# Mutations in an antibody Fv modelled against Snakin-2

The starting design was an antibody Fv that lay across the helices of Snakin-2, a cysteine-rich plant peptide, and reached a neighbouring loop. All structures were computer models, and effects on binding were predicted from their interfaces rather than measured.

Target sequence: MQVNSNQAASYVPGNNIDCGGACHARCSLSSRPRLCKRACGSCCARCKCVPQGTSGNLDTCPCYATLTTRGGRRKCP

Starting design: VH: QVQLKESGPGLVQPSQTLSLTCTVSGFSLTDDSVNWVRQATGRGLEWMGGVWRDGNTYYNSALKSRLTITRDTSKSQVFLKMHSLQSEDTATYYCARFEIPEDDDEPARDAWGQGTTVTVSS VL: DIQMTQSPASLSASLGETVTIECRASEDIFDKLAWYQQKPGKSPQLLIYNADNLETGVPSRFSGSGSGTQYSLKINSLQSEDVASYFCQHAFPPPYTFGGGTKLELK

Folding the sequences together gives this model.
Amino acid sequence: MQVNSNQAASYVPGNNIDCGGACHARCSLSSRPRLCKRACGSCCARCKCVPQGTSGNLDTCPCYATLTTRGGRRKCP
Amino acid sequence: QVQLKESGPGLVQPSQTLSLTCTVSGFSLTDDSVNWVRQATGRGLEWMGGVWRDGNTYYNSALKSRLTITRDTSKSQVFLKMHSLQSEDTATYYCARFEIPEDDDEPARDAWGQGTTVTVSS
Amino acid sequence: DIQMTQSPASLSASLGETVTIECRASEDIFDKLAWYQQKPGKSPQLLIYNADNLETGVPSRFSGSGSGTQYSLKINSLQSEDVASYFCQHAFPPPYTFGGGTKLELK
Repeated sequence: MQVNSNQAASYVPGNNIDCGGACHARCSLSSRPRLCKRACGSCCARCKCVPQGTSGNLDTCPCYATLTTRGGRRKCP
Repeated sequence: QVQLKESGPGLVQPSQTLSLTCTVSGFSLTDDSVNWVRQATGRGLEWMGGVWRDGNTYYNSALKSRLTITRDTSKSQVFLKMHSLQSEDTATYYCARFEIPEDDDEPARDAWGQGTTVTVSS
Repeated sequence: DIQMTQSPASLSASLGETVTIECRASEDIFDKLAWYQQKPGKSPQLLIYNADNLETGVPSRFSGSGSGTQYSLKINSLQSEDVASYFCQHAFPPPYTFGGGTKLELK
């Protein structure tokens, strides 16, 4: 059960968020992991929050949920 | 074509305030950021600060207390004002557009002015 | 501010050699690393962005690699026009910082 010893640290949103760990977890199932981590990192740096899990839970991070690209599409994975 | 050009005094005295202007063409200041970077002779590049397309400004923490960056979007100009100059502020000052996309499918938008040399001496 | 540590500070190599320049960030910069070339008396020019994307017009003998906190610039088959100073810069959210630079010379 090696995996569960670190999951609490990886999923804690807040002001002192570890964006590297949070975005690694968020992007772990992405088909484009480098793109996902770049976008997630930018969003995390601005919002200080990353939703838990690899998708969804956007309501837990309103800033993250609302950032958009120049074309108006959702920026954050 | 995208161009940036720095202008301002070449010689200033210690304790005075430096005022530089970056005049841009070929893009709108509301579309891309403009950054100020300086380089002392024979030394590395030092990012000073910049103004983003939304108007937010960001500064090098070591310079923040004496540095102000502003812009006039209607004149396509970005301004640098730095107080309390000392001899170590002698450098070539560049303004540059630096826009790196998140998406690999979009090109970077990077362009530099030719630089202007500022000497701080009594 | 994120610190960028670049090595070596100076480098001598012969034409046709392969050289590598290293850049380390004090924290994860999410592959948001740029490499610049600066020839004497000229403004810096972008070579590589997002760690490994070549800027338009840059010869394919230049390549970038790395992730997290550790990044490299490689120049294969060194040419005389590659004599310059090279700088890394992070493009993670500001404030930005440059590495200390690497001056590349021919032997």

Numbering is sequential along each chain. Binder residues carry VH or VL, and unprefixed residues belong to the target.

VL mainly covered the helices. VL F30 rested on C19, G20, C23 and G41, VL F92 on G41 and A45, and VL K32 against R38 and S42, while VL D31 and VL D52 formed salt bridges with R34. From CDR-H3, VH E102 reached R38, S42 and K75, and VH D104 paired with R38. The loop residue R70 met acidic VH D32 and VH E99, but also lay near basic VH R53 and VH R109. Each variant was compared with the parent sequence, the best design up to that point.

## VL D52Y

VL D52Y, in CDR-L2, left predicted affinity essentially unchanged and was not retained. The salt bridge to R34 gave way to tyrosine packing against R34 and a hydrogen bond to R38, apparently an even exchange.

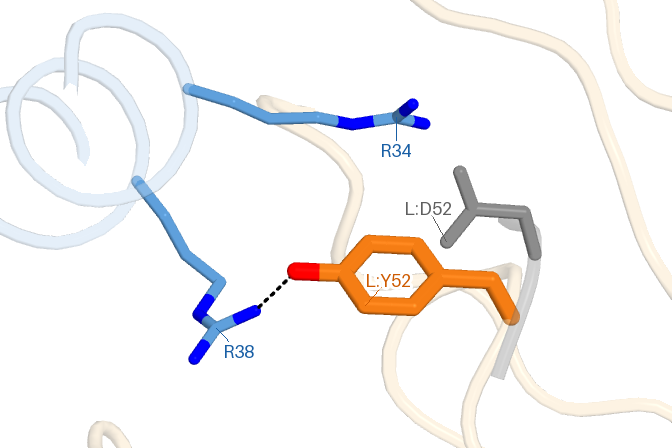
VL D52Y is shown with target R34 and R38, with the old side chain in gray, the new one in orange and target residues in blue. Here and below, any dashes link polar atoms that lie close in one sampled model; the text goes by what most predictions agree on, which may be fewer bonds.

## VH E102I

VH E102I underperformed in silico and was dropped. Glutamate had hydrogen-bonded to S42, made a backbone hydrogen bond with R38 and touched K75. The isoleucine variant could not be placed reliably, suggesting that a branched hydrocarbon suited this polar site poorly.

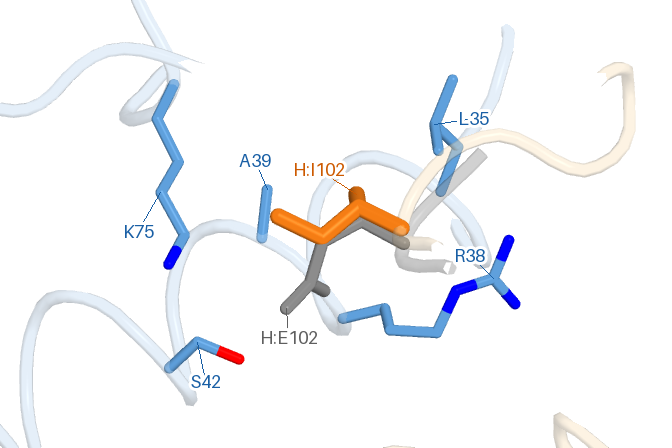
VH E102I is shown with target L35, R38, A39, S42 and K75.

## VH E99F

Predicted affinity decreased with VH E99F, in CDR-H3, so the parent stayed. Phenylalanine could not reproduce the salt bridge to R70, a plausible cause, although the model gave no dependable binding mode.

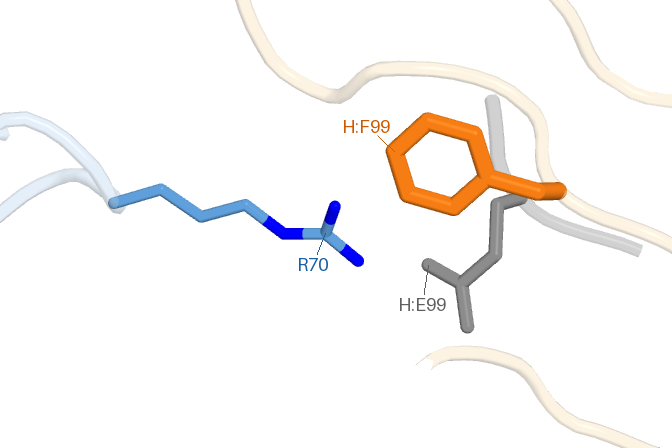
VH E99F is shown with target R70.

## VH D31S

VH D31S, in CDR-H1, performed on a par with the parent in silico and was not adopted. Both residues made a backbone hydrogen bond with R70, which presumably did not need the acidic side chain.

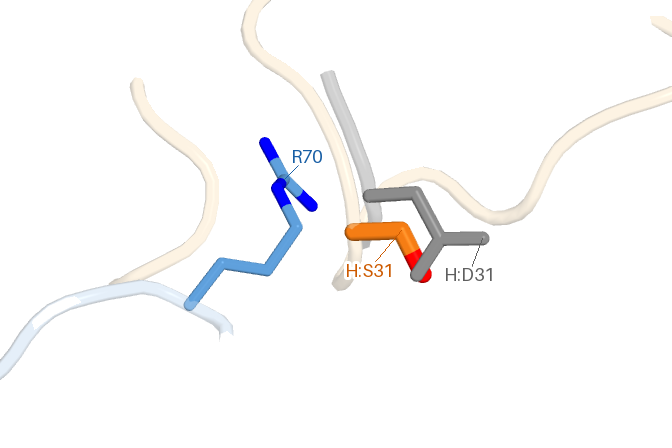
VH D31S is shown with target R70.

## VL A51E

With VL A51E, in CDR-L2, predicted affinity held steady, and alanine was kept. A marginal contact with R34 became a salt bridge, and VH D105 paired with target R32. R34 already had acidic partners, which may explain why another added little.

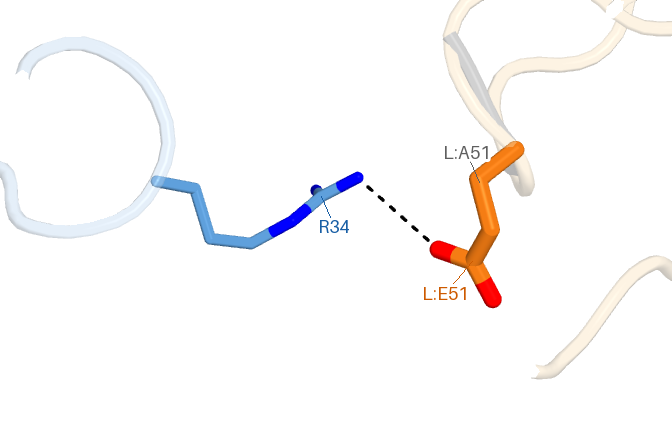
VL A51E is shown with target R34.

## VL K32D

VL K32D, in CDR-L1, caused a large decrease in predicted affinity and was discarded. Lysine had lain against R38 and hydrogen-bonded to S42, whereas the variant's orientation was uncertain. Aspartate complemented the target's charge but was perhaps too short to make these contacts.

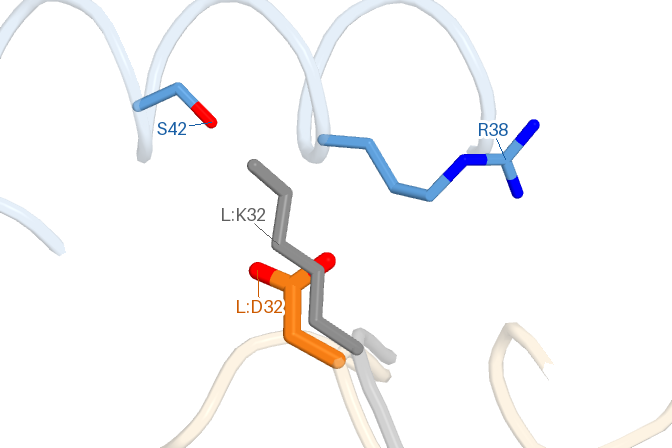
VL K32D, laid onto the earlier design's pose, is shown with target R38 and S42.

## VH E102R, VH D104N and VL F30I

The combination of VH E102R, VH D104N and VL F30I underperformed badly in silico and was rejected. It removed acids that had engaged R38 and the ring covering G20 and G41. No trustworthy complex emerged, and the loss could not be assigned to one mutation.

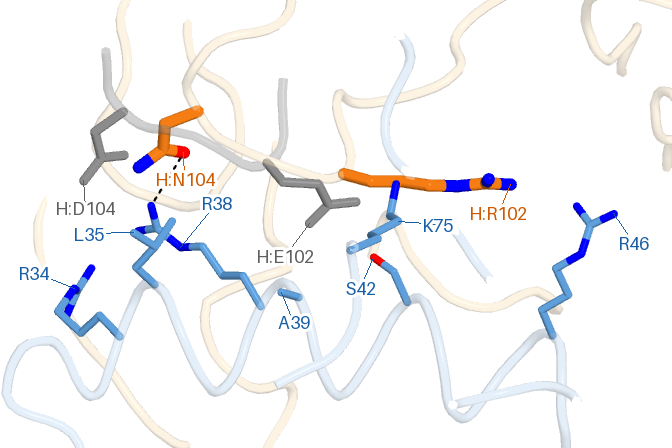
VH E102R and VH D104N are shown with target R34, L35, R38, A39, S42, R46 and K75.

## VL K32R

VL K32R produced a large increase in predicted affinity and became the parent sequence. Arginine kept lysine's packing against R38 despite their like charges, though not its hydrogen bond to S42. VH E102 also settled against R38 and A39, and VH D103 against L35. The long side chain and flat guanidinium group may have supported a closer fit across the helix.

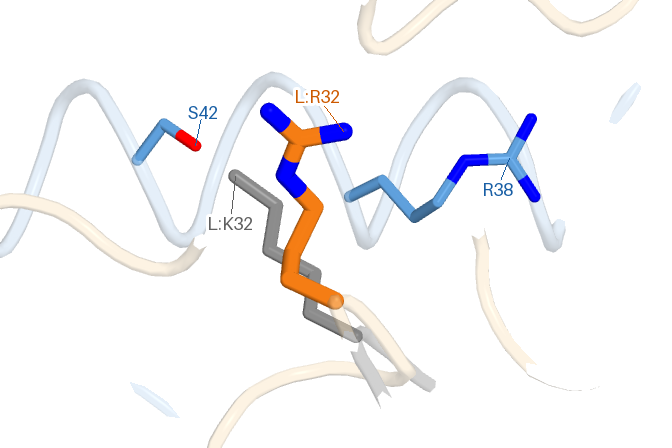
VL K32R is shown with target R38 and S42.

## VH E99D, VH D104S and VH D105S

Together, the CDR-H3 mutations VH E99D, VH D104S and VH D105S outperformed the parent in silico and were carried forward. VH D99 formed a salt bridge with R70, which the glutamate had no longer held steadily. VH S104 replaced a salt bridge to R38 with a hydrogen bond, and VH S105 gave up the pairing with target R32. The like-charge approach of VL R32 to R38 also disappeared. The individual contributions were not separated.

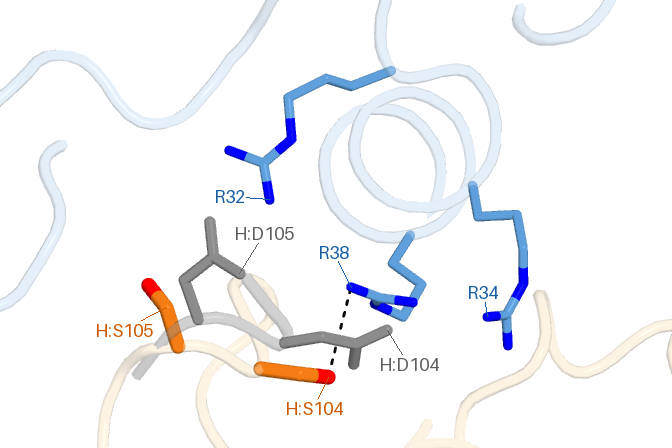
VH D104S and VH D105S are shown with target R32, R34 and R38.

## VL F92L

Predicted affinity increased with VL F92L, in CDR-L3, which joined the parent sequence. Phenylalanine had covered G41 and A45, and leucine covered S42 and A45. VL R32 gained a hydrogen bond to S42, VL P93 reached R46, and VH P107 made a backbone hydrogen bond with R70, although VL D31 lost its salt bridge to R34. A smaller nonpolar side chain may have let its neighbours seat better.

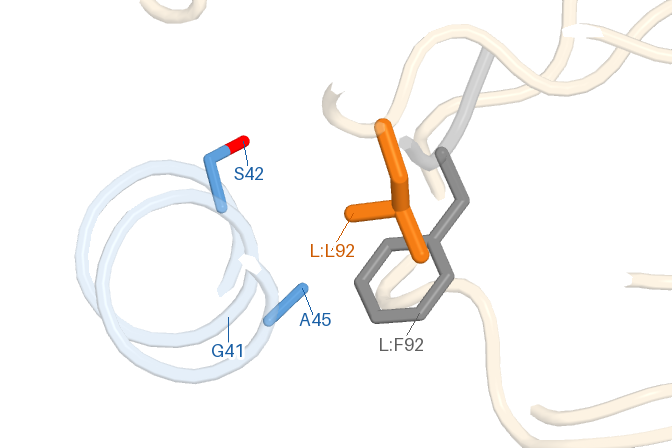
VL F92L is shown with target G41, S42 and A45.

## VL P93I

VL P93I made no appreciable difference to predicted affinity, and proline remained. Isoleucine kept the contacts with A45 and R46 but not S42, while VH E106 gained a salt bridge to R70. Either nonpolar residue seemed adequate here.

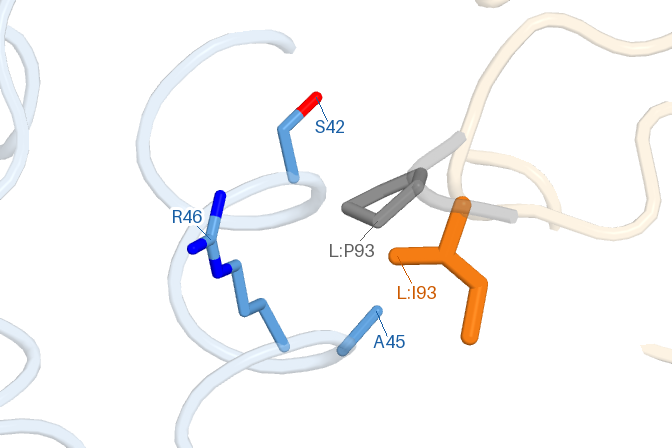
VL P93I is shown with target S42, A45 and R46.

## VH R53G, VL D31S and VL N50D

Combining VH R53G, VL D31S and VL N50D sharply decreased predicted affinity, and none was kept. In the parent, VH R53 only grazed the T68–R70 loop, VL D31 paired with K37, and both VL residues lay against R38. Disturbing the surroundings of R38 may have mattered, but the variant's placement was too uncertain to tell.

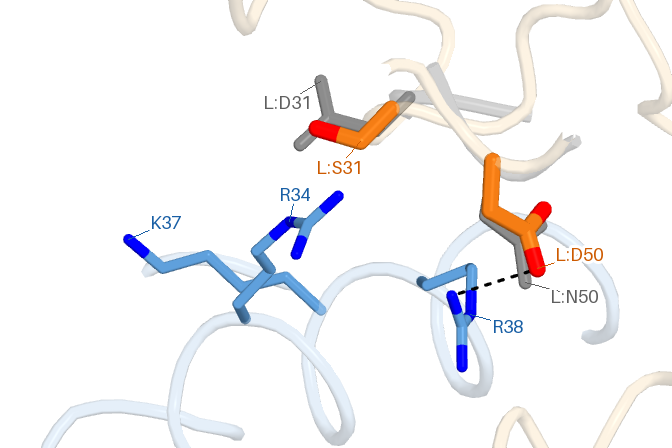
VL N50D and VL D31S are shown with target R34, K37 and R38.

## VH D103Y, VH P107Y and VH A108E

The CDR-H3 variant with VH D103Y, VH P107Y and VH A108E underperformed by a wide margin in silico and was set aside. VH Y103 traded a salt bridge with target R32 for contacts spanning L35, A39, T69 and K75. VH E108 paired with R70, but VH Y107 lost proline's backbone hydrogen bond there. VH E102 packing and VH S104 hydrogen bonding at R38 were also lost, possibly outweighing the additions.

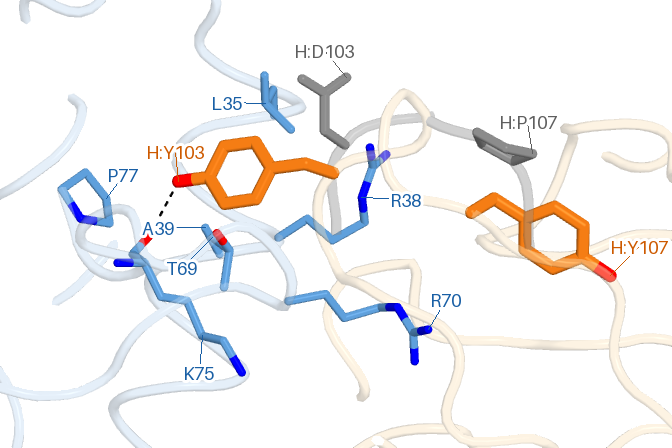
VH D103Y and VH P107Y are shown with target L35, R38, A39, T69, R70, K75 and P77.

## VH E106W, VL R32A and VL N50D

Predicted affinity fell steeply with VH E106W, VL R32A and VL N50D, leaving the parent in place. VH E106 had been peripheral, whereas both VL residues had contacted R38. No reliable arrangement was found. Truncating VL R32, which also bonded to S42, was a plausible but unisolated cause.

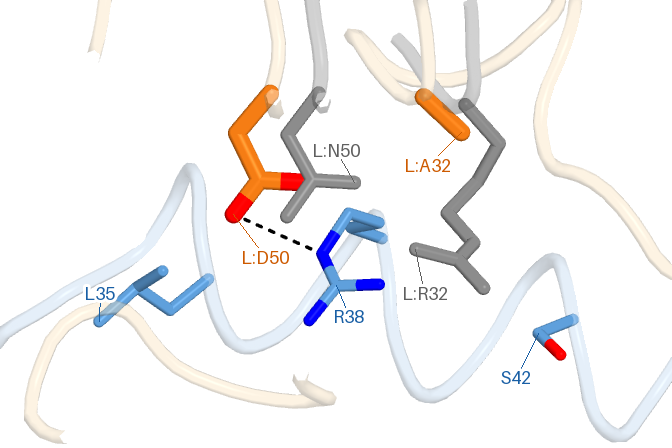
VL N50D and VL R32A are shown with target L35, R38 and S42.

## VH D99Y, VH P101D and VL D28H

VH D99Y, VH P101D and VL D28H jointly gave a large decrease in predicted affinity and were not retained. Tyrosine lost the salt bridge to R70, while the other mutated positions stayed at the fringe, near R70 and G20 respectively. VH E102 lost its hydrogen bonds with R38 and S42, suggesting a CDR-H3 shift that new salt bridges elsewhere did not offset.

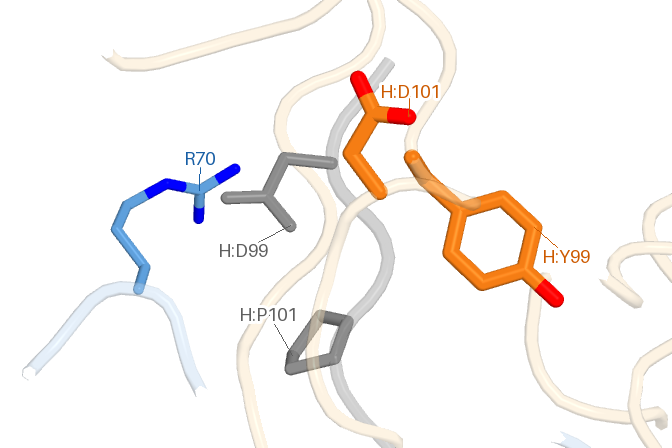
VH D99Y and VH P101D are shown with target R70.

## VL L92E

VL L92E underperformed the parent in silico, so leucine stayed. Glutamate left S42 and A45 to pair with K75, and VH E102 lost packing against R38 and its hold on S42. The new salt bridge apparently did not repay this lost coverage of the helix.

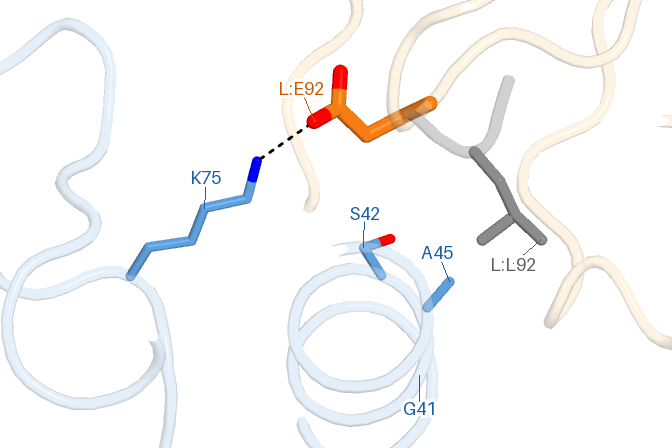
VL L92E is shown with target G41, S42, A45 and K75.

## VH D103V, VH R109Q and VL L92Y

A marked decrease in predicted affinity followed VH D103V, VH R109Q and VL L92Y, and all were discarded. They removed the acid paired with target R32, a like-charge neighbour of R70 and the leucine over S42 and A45. The complex could not be modelled with confidence, leaving the cause unresolved.

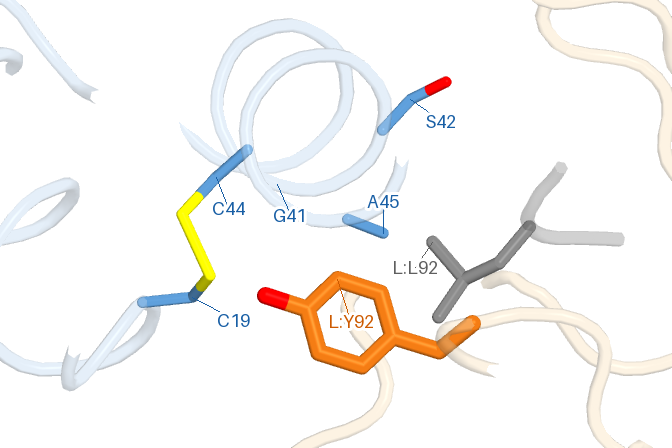
VL L92Y is shown with target C19, G41, S42, C44 and A45.

## VH E102S

VH E102S strongly underperformed in silico and was rejected. Serine preserved the backbone hydrogen bond with R38 and packing against R38 and A39, but lacked glutamate's hydrogen bond to S42 and salt bridge to K75. VH D103 also lost its pairing with target R32. As with isoleucine, the missing long acidic side chain was the likely cause.

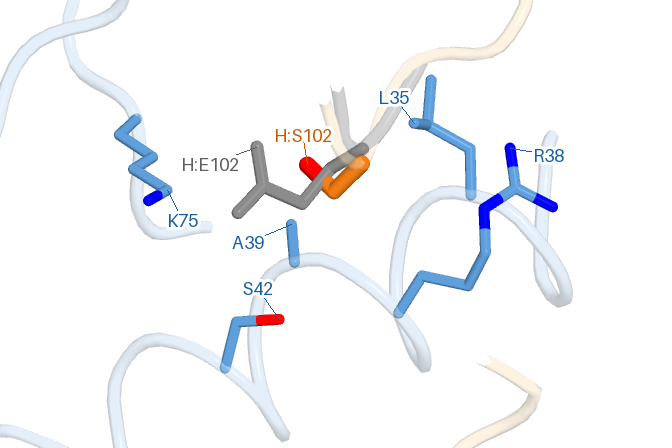
VH E102S is shown with target L35, R38, A39, S42 and K75.

## Final design and target preferences

The best design carried VH E99D, VH D104S, VH D105S, VL K32R and VL F92L. It far outperformed the starting design in silico, and its interface was predicted with confidence.

Final design: VH: QVQLKESGPGLVQPSQTLSLTCTVSGFSLTDDSVNWVRQATGRGLEWMGGVWRDGNTYYNSALKSRLTITRDTSKSQVFLKMHSLQSEDTATYYCARFDIPEDSSEPARDAWGQGTTVTVSS VL: DIQMTQSPASLSASLGETVTIECRASEDIFDRLAWYQQKPGKSPQLLIYNADNLETGVPSRFSGSGSGTQYSLKINSLQSEDVASYFCQHALPPPYTFGGGTKLELK

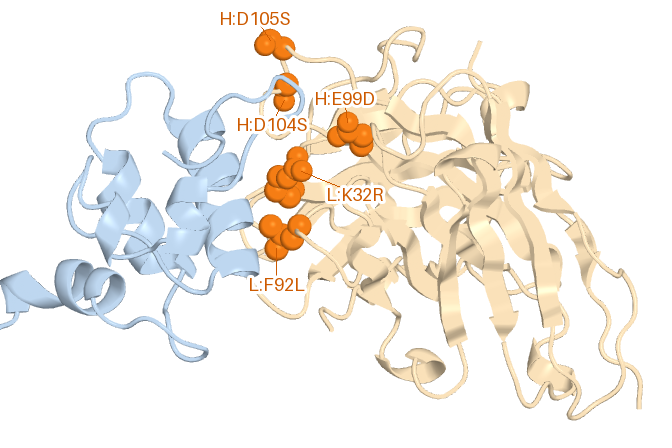
The whole final complex is shown with the target in pale blue, the binder in pale orange and side chains that differ from the start as orange spheres.

The predictions favored a close fit around R38 and S42. This called for glutamate at VH 102, reaching both S42 and K75, and a long basic side chain, preferably arginine, at VL 32. Leucine was preferred at VL 92 over the small residues S42 and A45, with proline or isoleucine beside it at VL 93. An acid at VH 99 suited R70. VL F30 over G20 and G41, VH D103 at target R32 and VL D31 at K37 completed the modelled interface, although none was tested alone.

The predictions disfavored shortening VH 102 or making it nonpolar, placing an aromatic ring at VH 99, and introducing an acid at VL 32 or VL 92. Although the site was rich in arginine and lysine, adding or removing a salt bridge at R34 changed little, and new contacts elsewhere did not compensate when those around R38 and S42 were lost.